The site on this SH3 domain-containing protein from Hyphomicrobiales poses a mixed chemical problem. Hydrophobic side chains lie among polar and charged ones on its strands, with proline-bearing loops alongside, so a binder has to cover greasy surface without burying polar groups unpartnered.

The target sequence is: MKTRMVWLGVLIASPLFSHTAQAACREPQTGTNAAPLFSPPLAMVVTGAGRLPFYTAPDSHCAMKAVFVIPNDQLIAYAQTNSGWASVMYTNPKTGKDISGWVKAARLKTSGTMGPQQ

The binder is a nanobody, starting from: EVQLVESGGGLVQAGGSLRLFCAASGFTFSGAIVAWLRQAPGKRREWVAMISGKGRARYADSVKDRFTISRDNAKNTVSLQMNSLKPEDTAIYFCAALDLAKGMYTLNFDHWGQGTQVTVSS

All structures here are computed, and each gain or loss reflects how a prediction model rates the interface, not a measurement. Numbering is sequential along each chain and follows no antibody scheme.

## Step 1: Tyr105Leu

Tyr105Leu, in CDR3, makes no appreciable predicted difference, and the starting design stays. Tyrosine and leucine both lie against target Gln74 and form a backbone hydrogen bond with it. A main-chain bond needs no aromatic ring, which may be why the swap is tolerated.

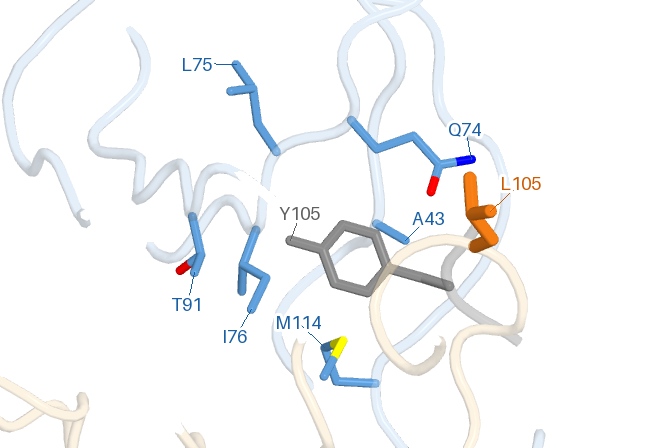
Tyr105Leu near target Gln74, Leu75 and Ile76, with the old side chain gray, the new one orange and target residues blue. In every panel, a dashed line is a polar contact in that particular model; the text goes by what most predictions agree on, which may be fewer bonds.

## Step 2: Ser52Thr and Lys54Asp

The CDR2 pair Ser52Thr and Lys54Asp gives a predicted loss. In the starting design, Ser52 touches target Met89 and hydrogen-bonds to Asp98, while Lys54 runs along target Gly96, Lys97 and Asp98. The variant cannot be placed reliably, so its contacts are unknown. A new carboxylate could repel the target's aspartate, but threonine's extra methyl might also be responsible.

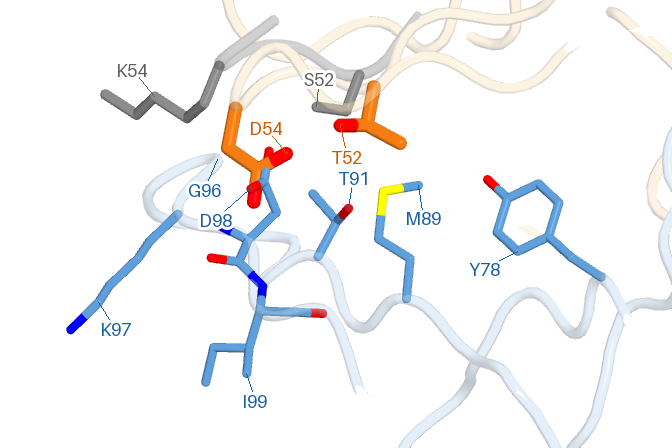
Ser52Thr and Lys54Asp, laid onto the earlier design's pose, near target Met89, Gly96 and Asp98.

## Step 3: Met104Thr

With Met104Thr in CDR3, the prediction is essentially unchanged, and methionine is retained. Either residue only grazes target Gln74, so a shorter, more polar side chain probably has little packing to lose. Binder Arg56 adds a hydrogen bond to target Ser100, without evident benefit.

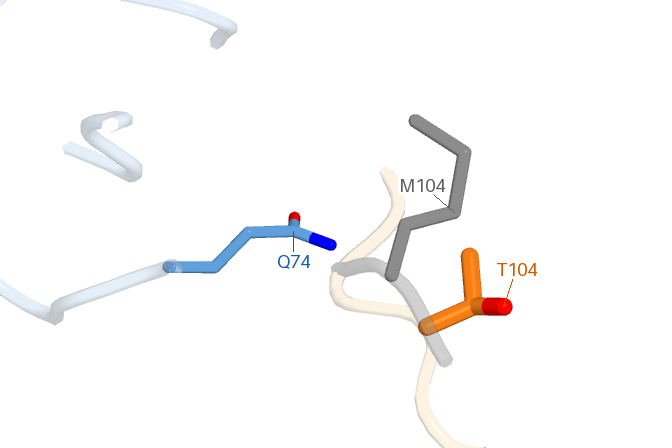
Met104Thr beside target Gln74.

## Step 4: Gly53Pro and Phe109Tyr

Gly53Pro in CDR2 and Phe109Tyr in CDR3 bring a large predicted gain, making this the best design so far. Glycine has no stable contact, whereas proline rests on target Thr91 and Gly96 and may stiffen its own loop. Phe109 lies against target Met114 and Gly115; tyrosine keeps the Met114 packing and hydrogen-bonds to that residue's backbone, plausibly through its hydroxyl. Binder Ser52 also settles against target Asp98, and binder Arg56 bonds to target Ser100. Both mutations make chemical sense, but their contributions cannot be separated.

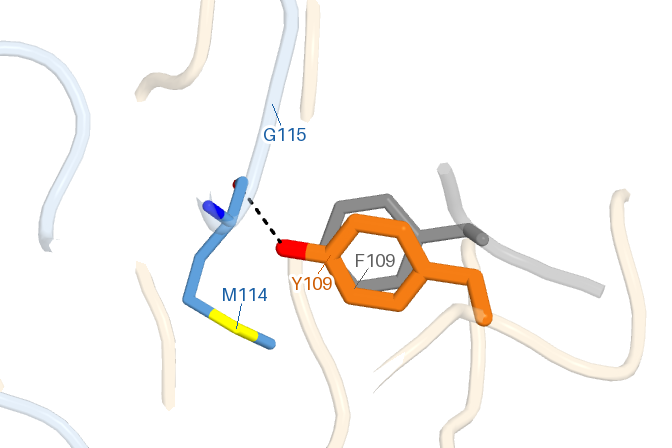
Phe109Tyr with target Met114 and Gly115.

## Step 5: Met50Val and Arg56Lys

A predicted loss follows Met50Val and Arg56Lys, both in CDR2. Met50 spans a hydrophobic patch of target Ile76, Tyr78 and Met114, of which valine reaches only Tyr78. Arg56 touches target Met89, forms a salt bridge with Asp98 and hydrogen-bonds to Ser100; lysine keeps the charge but merely leans on Asp98. The pose shifts too. Shorter reach at either position could be the cause.

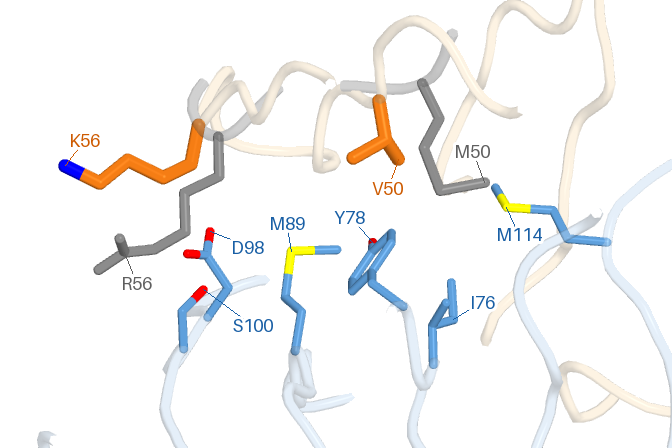
Met50Val and Arg56Lys among target Ile76, Tyr78, Asp98 and Met114.

## Step 6: Arg58His

Arg58His, in CDR2, produces a predicted loss. Histidine still meets target Tyr78, as arginine does, but the nanobody moves: its Met50 leaves target Ile76 and its Pro53 leaves target Thr91, while new contacts form elsewhere. The long arginine may help set how CDR2 sits on the strands.

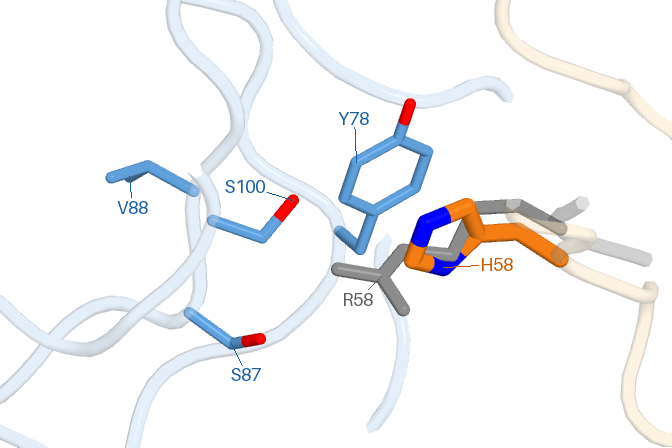
Arg58His near target Tyr78 and Ser100.

## Step 7: Thr106Ser

The CDR3 mutation Thr106Ser is predicted to be neutral and is not carried forward. Neither residue holds a steady contact with the target in this background, so the missing methyl seems to matter little, despite some rearranged contacts elsewhere.

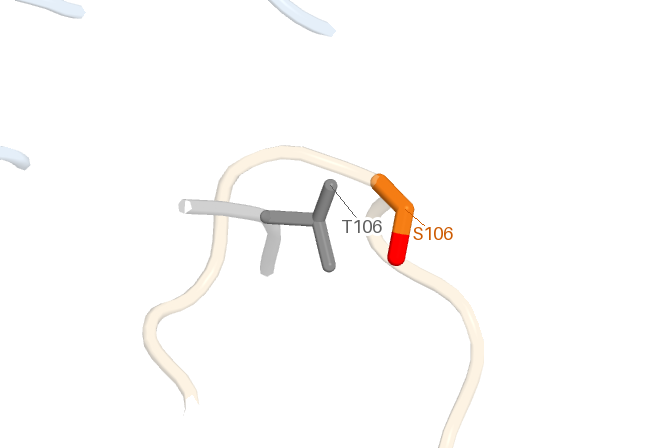
Thr106Ser, with the old binder laid onto the new pose and no target residue close enough to draw.

## Step 8: Arg56Gln

On its own, Arg56Gln gives a predicted loss. Glutamine preserves the hydrogen bond to target Ser100 but gives up the Asp98 salt bridge and Met89 packing. Binder Pro53 also parts from target Gly96, and binder Leu100 and Met104 from target Pro93. The cost could lie in this wider loosening as much as in the missing charge.

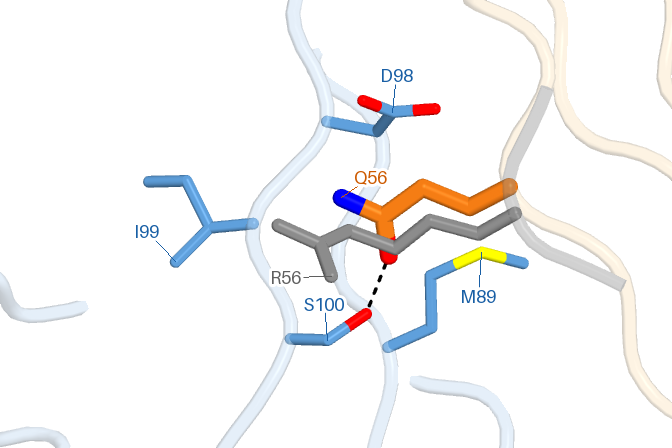
Arg56Gln facing target Met89, Asp98 and Ser100.

## Step 9: Ser52Met

Ser52Met comes out as a predicted loss. Methionine still touches target Met89, but it has no hydroxyl to replace serine's hydrogen bond to Asp98. The same contacts with target Gly96 and Pro93 disappear as in the previous step, suggesting that the longer side chain unsettles its neighbours.

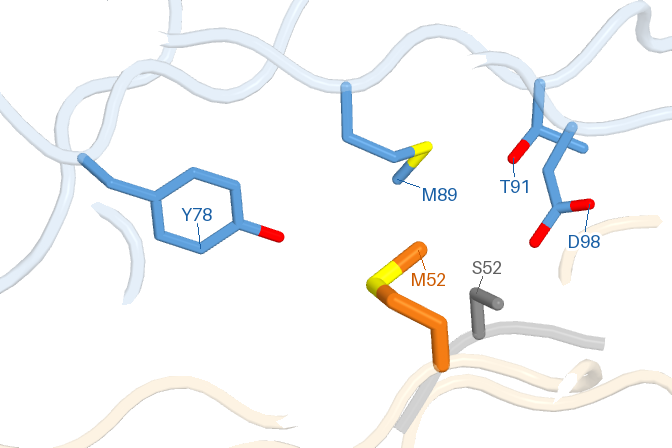
Ser52Met beside target Met89, Thr91 and Asp98.

## Step 10: Gly31Leu

Gly31Leu, in CDR1, yields a large predicted gain and joins Pro53 and Tyr109 in the best design so far. Where glycine makes no lasting contact, leucine reaches target Thr95. Threonine offers a methyl group as well as a hydroxyl, so an aliphatic partner suits it. The likely benefit is an extra hold on the target loop that binder Pro53 already touches, although CDR3 contacts adjust as well.

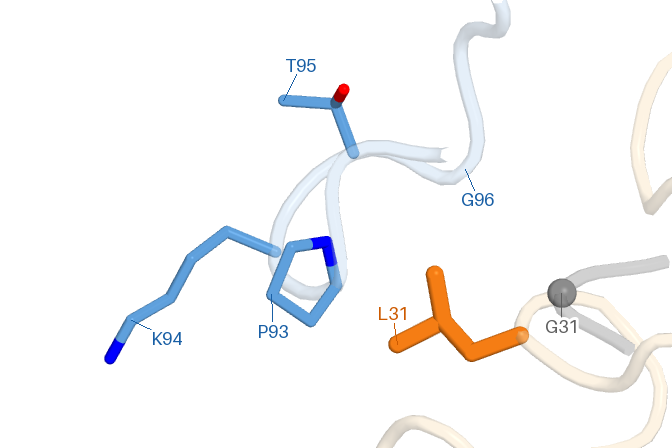
Gly31Leu by target Pro93, Lys94, Thr95 and Gly96.

## Step 11: Ser52Arg and Tyr105Glu

Together, Ser52Arg and Tyr105Glu cause a large predicted loss. Arginine lies against target Met89 and Asp98, yet forms no salt bridge to replace serine's hydrogen bond. Glutamate keeps the backbone bond to target Gln74 but loses tyrosine's packing on Gln74 and Leu75. The result fits a preference for a small residue at binder position 52, though the new charge at 105 may contribute.

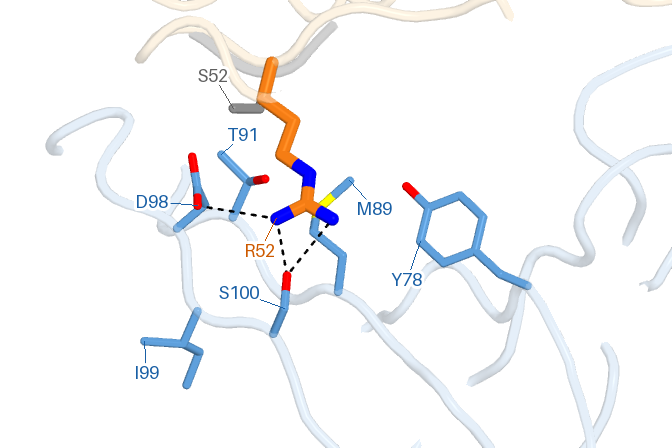
Ser52Arg near target Met89 and Asp98.

## Step 12: Met50Phe and Arg56Asp

For Met50Phe with Arg56Asp, the predicted loss is large. Phenylalanine keeps target Ile76 and Tyr78 but trades Met114 for Pro41. Aspartate still touches target Met89 and bonds to Ser100, but puts a negative charge where target Asp98 had a positive partner. Repulsion is a reasonable suspect, as is a rigid ring replacing a flexible chain.

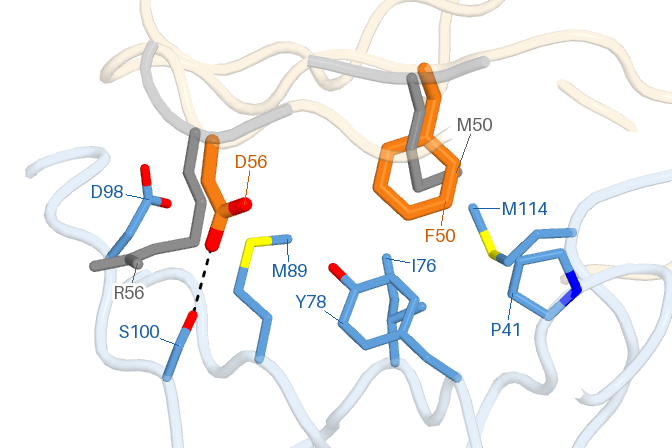
Met50Phe and Arg56Asp with target Pro41, Ile76, Tyr78 and Asp98.

## Step 13: Leu100Phe

Leu100Phe, in CDR3, leads to a large predicted loss. Both side chains sit on target Thr91 and Pro93, so the contacts do not explain it. Perhaps the broad, flat ring fits this spot less well than a branched aliphatic group.

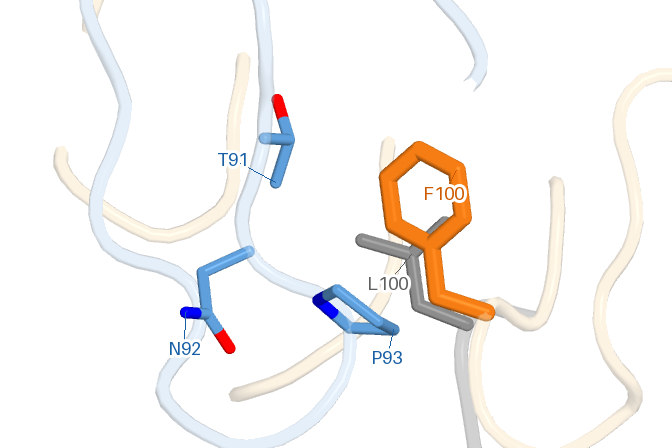
Leu100Phe near target Thr91, Asn92 and Pro93.

## Step 14: Arg56Ala and Tyr105Leu

Arg56Ala with Tyr105Leu leaves the prediction about level, and neither is kept. Alanine only brushes target Met89 and Asp98, with no salt bridge or Ser100 bond. Leu105 loses steady contact, while binder Met104 takes up a backbone bond to target Gln74. Unless the two mutations offset each other, the salt bridge is dispensable here, and lost charge alone is a poor explanation for the glutamine result.

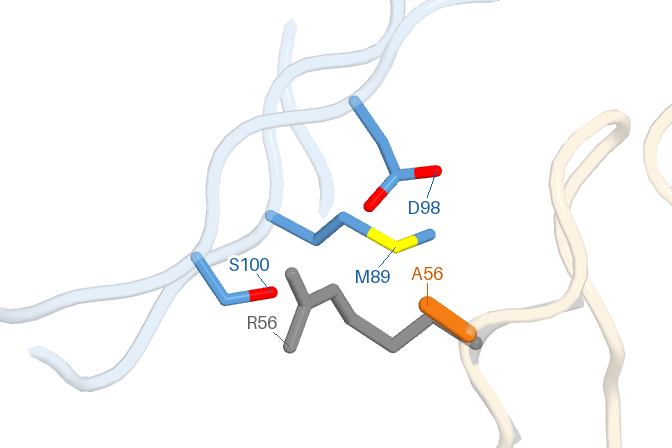
Arg56Ala opposite target Met89, Asp98 and Ser100.

## Step 15: Leu98Ile and Met104Asn

The CDR3 mutations Leu98Ile and Met104Asn give a predicted gain, and both enter the best design so far. Isoleucine touches target Met114 just as leucine does. Asn104 replaces methionine's packing on target Gln74 with a backbone hydrogen bond. Binder Thr106 and Leu107 also gain backbone bonds to that glutamine, and Thr106 meets target Ser111. CDR3 appears to lie better along the strand, though either mutation could be behind that.

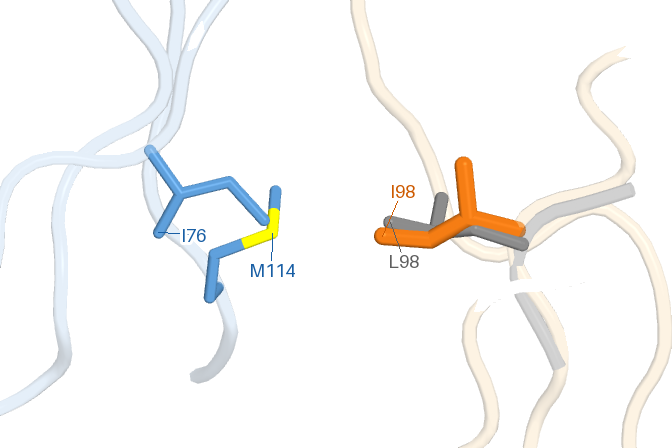
Leu98Ile next to target Ile76 and Met114.

## Step 16: Leu31Asp and Leu107Ser

Combining Leu31Asp in CDR1 with Leu107Ser in CDR3 brings a large predicted loss. Aspartate scarcely reaches target Thr95, where leucine packs. Serine gives up Leu107's contacts with target Gln74 and Ile76, backbone bond included, and sits by Gly112 and Thr113. Both mutations remove nonpolar surface from the interface, a likely source of the cost.

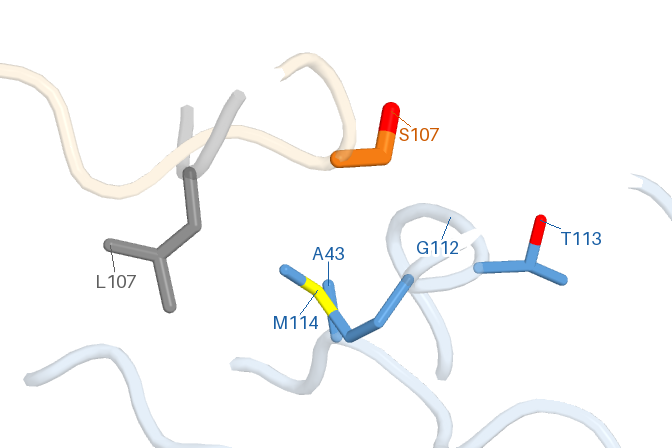
Leu107Ser near target Gly112, Thr113 and Met114, with the old binder laid onto the new pose.

## Step 17: Leu100His and Leu107Asp

Leu100His and Leu107Asp amount to a predicted loss. Histidine keeps leucine's partners, target Thr91 and Pro93, but aspartate leaves target Gln74 and Ile76 and just skims Thr113. Binder Asn104 and Thr106 lose their backbone bonds to target Gln74, while binder Gly103 gains one. Leu107 may therefore help align the loop, although the histidine could share the blame.

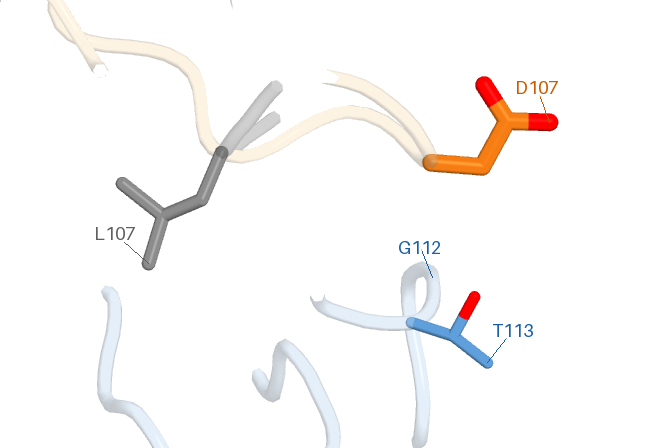
Leu107Asp by target Gly112 and Thr113, with the old binder laid onto the new pose.

## Step 18: Pro53Tyr and Arg56His

Pro53Tyr and Arg56His result in a large predicted loss. Tyrosine retains proline's contact with target Thr91, adds Pro93 and Asp98, and bonds to the Gly96 backbone. Histidine exchanges the salt bridge for a bond to the backbone of target Asp98. Meanwhile binder Leu31 slips from target Thr95 to Pro93. The new contacts may come at the expense of the loop shape that proline supports.

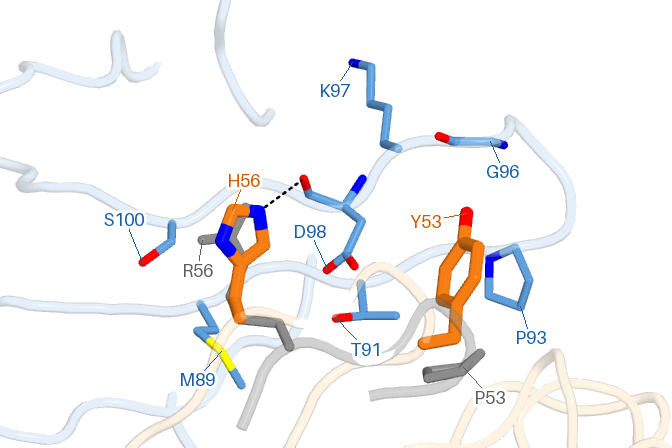
Pro53Tyr and Arg56His among target Thr91, Pro93, Gly96 and Asp98.

## The resulting design

The best design overall comes from step 15. It carries Gly31Leu, Gly53Pro, Leu98Ile, Met104Asn and Phe109Tyr, and shows a large predicted gain over the start.

Its sequence is: EVQLVESGGGLVQAGGSLRLFCAASGFTFSLAIVAWLRQAPGKRREWVAMISPKGRARYADSVKDRFTISRDNAKNTVSLQMNSLKPEDTAIYFCAAIDLAKGNYTLNYDHWGQGTQVTVSS

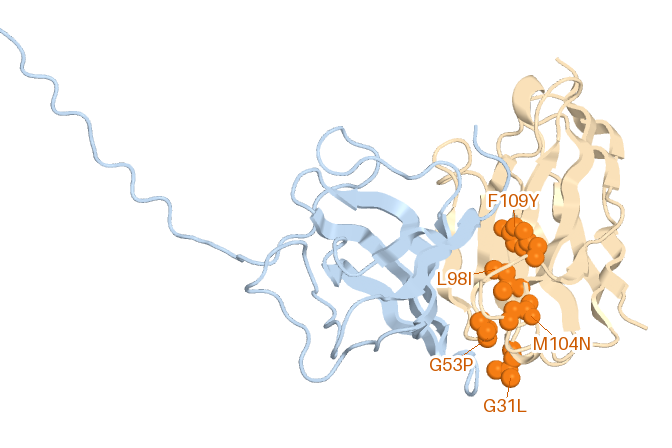
The whole final complex, with the target pale blue, the binder pale orange and side chains that differ from the start as orange spheres.

The predictions favor well-fitted nonpolar side chains on two parts of this target. Binder Leu31, Pro53 and Leu100 hold the stretch from target Thr91 to Gly96, with Leu31 the only gain traced to a single mutation. Binder Met50, Ile98, Leu107 and Tyr109 cover the patch of target Ile76, Tyr78 and Met114.

Around these, the favored polar contacts are a small hydroxyl at binder position 52 for target Asp98, arginine at 58 for target Tyr78 and Ser100, tyrosine at 109 for the target's Met114 backbone, and CDR3 backbone bonds to target Gln74. Arginine suits binder position 56, though alanine is tolerated in one pairing, and positions 104 to 106 accept some variation.

The predictions argue against bulk at binder position 52, phenylalanine at 100, histidine at 58 and glutamine at 56. On the weaker evidence of paired mutations, they also disfavor acidic residues near target Asp98, replacing binder Met50 or Pro53, and polar substitutes for the leucines at 31 and 107.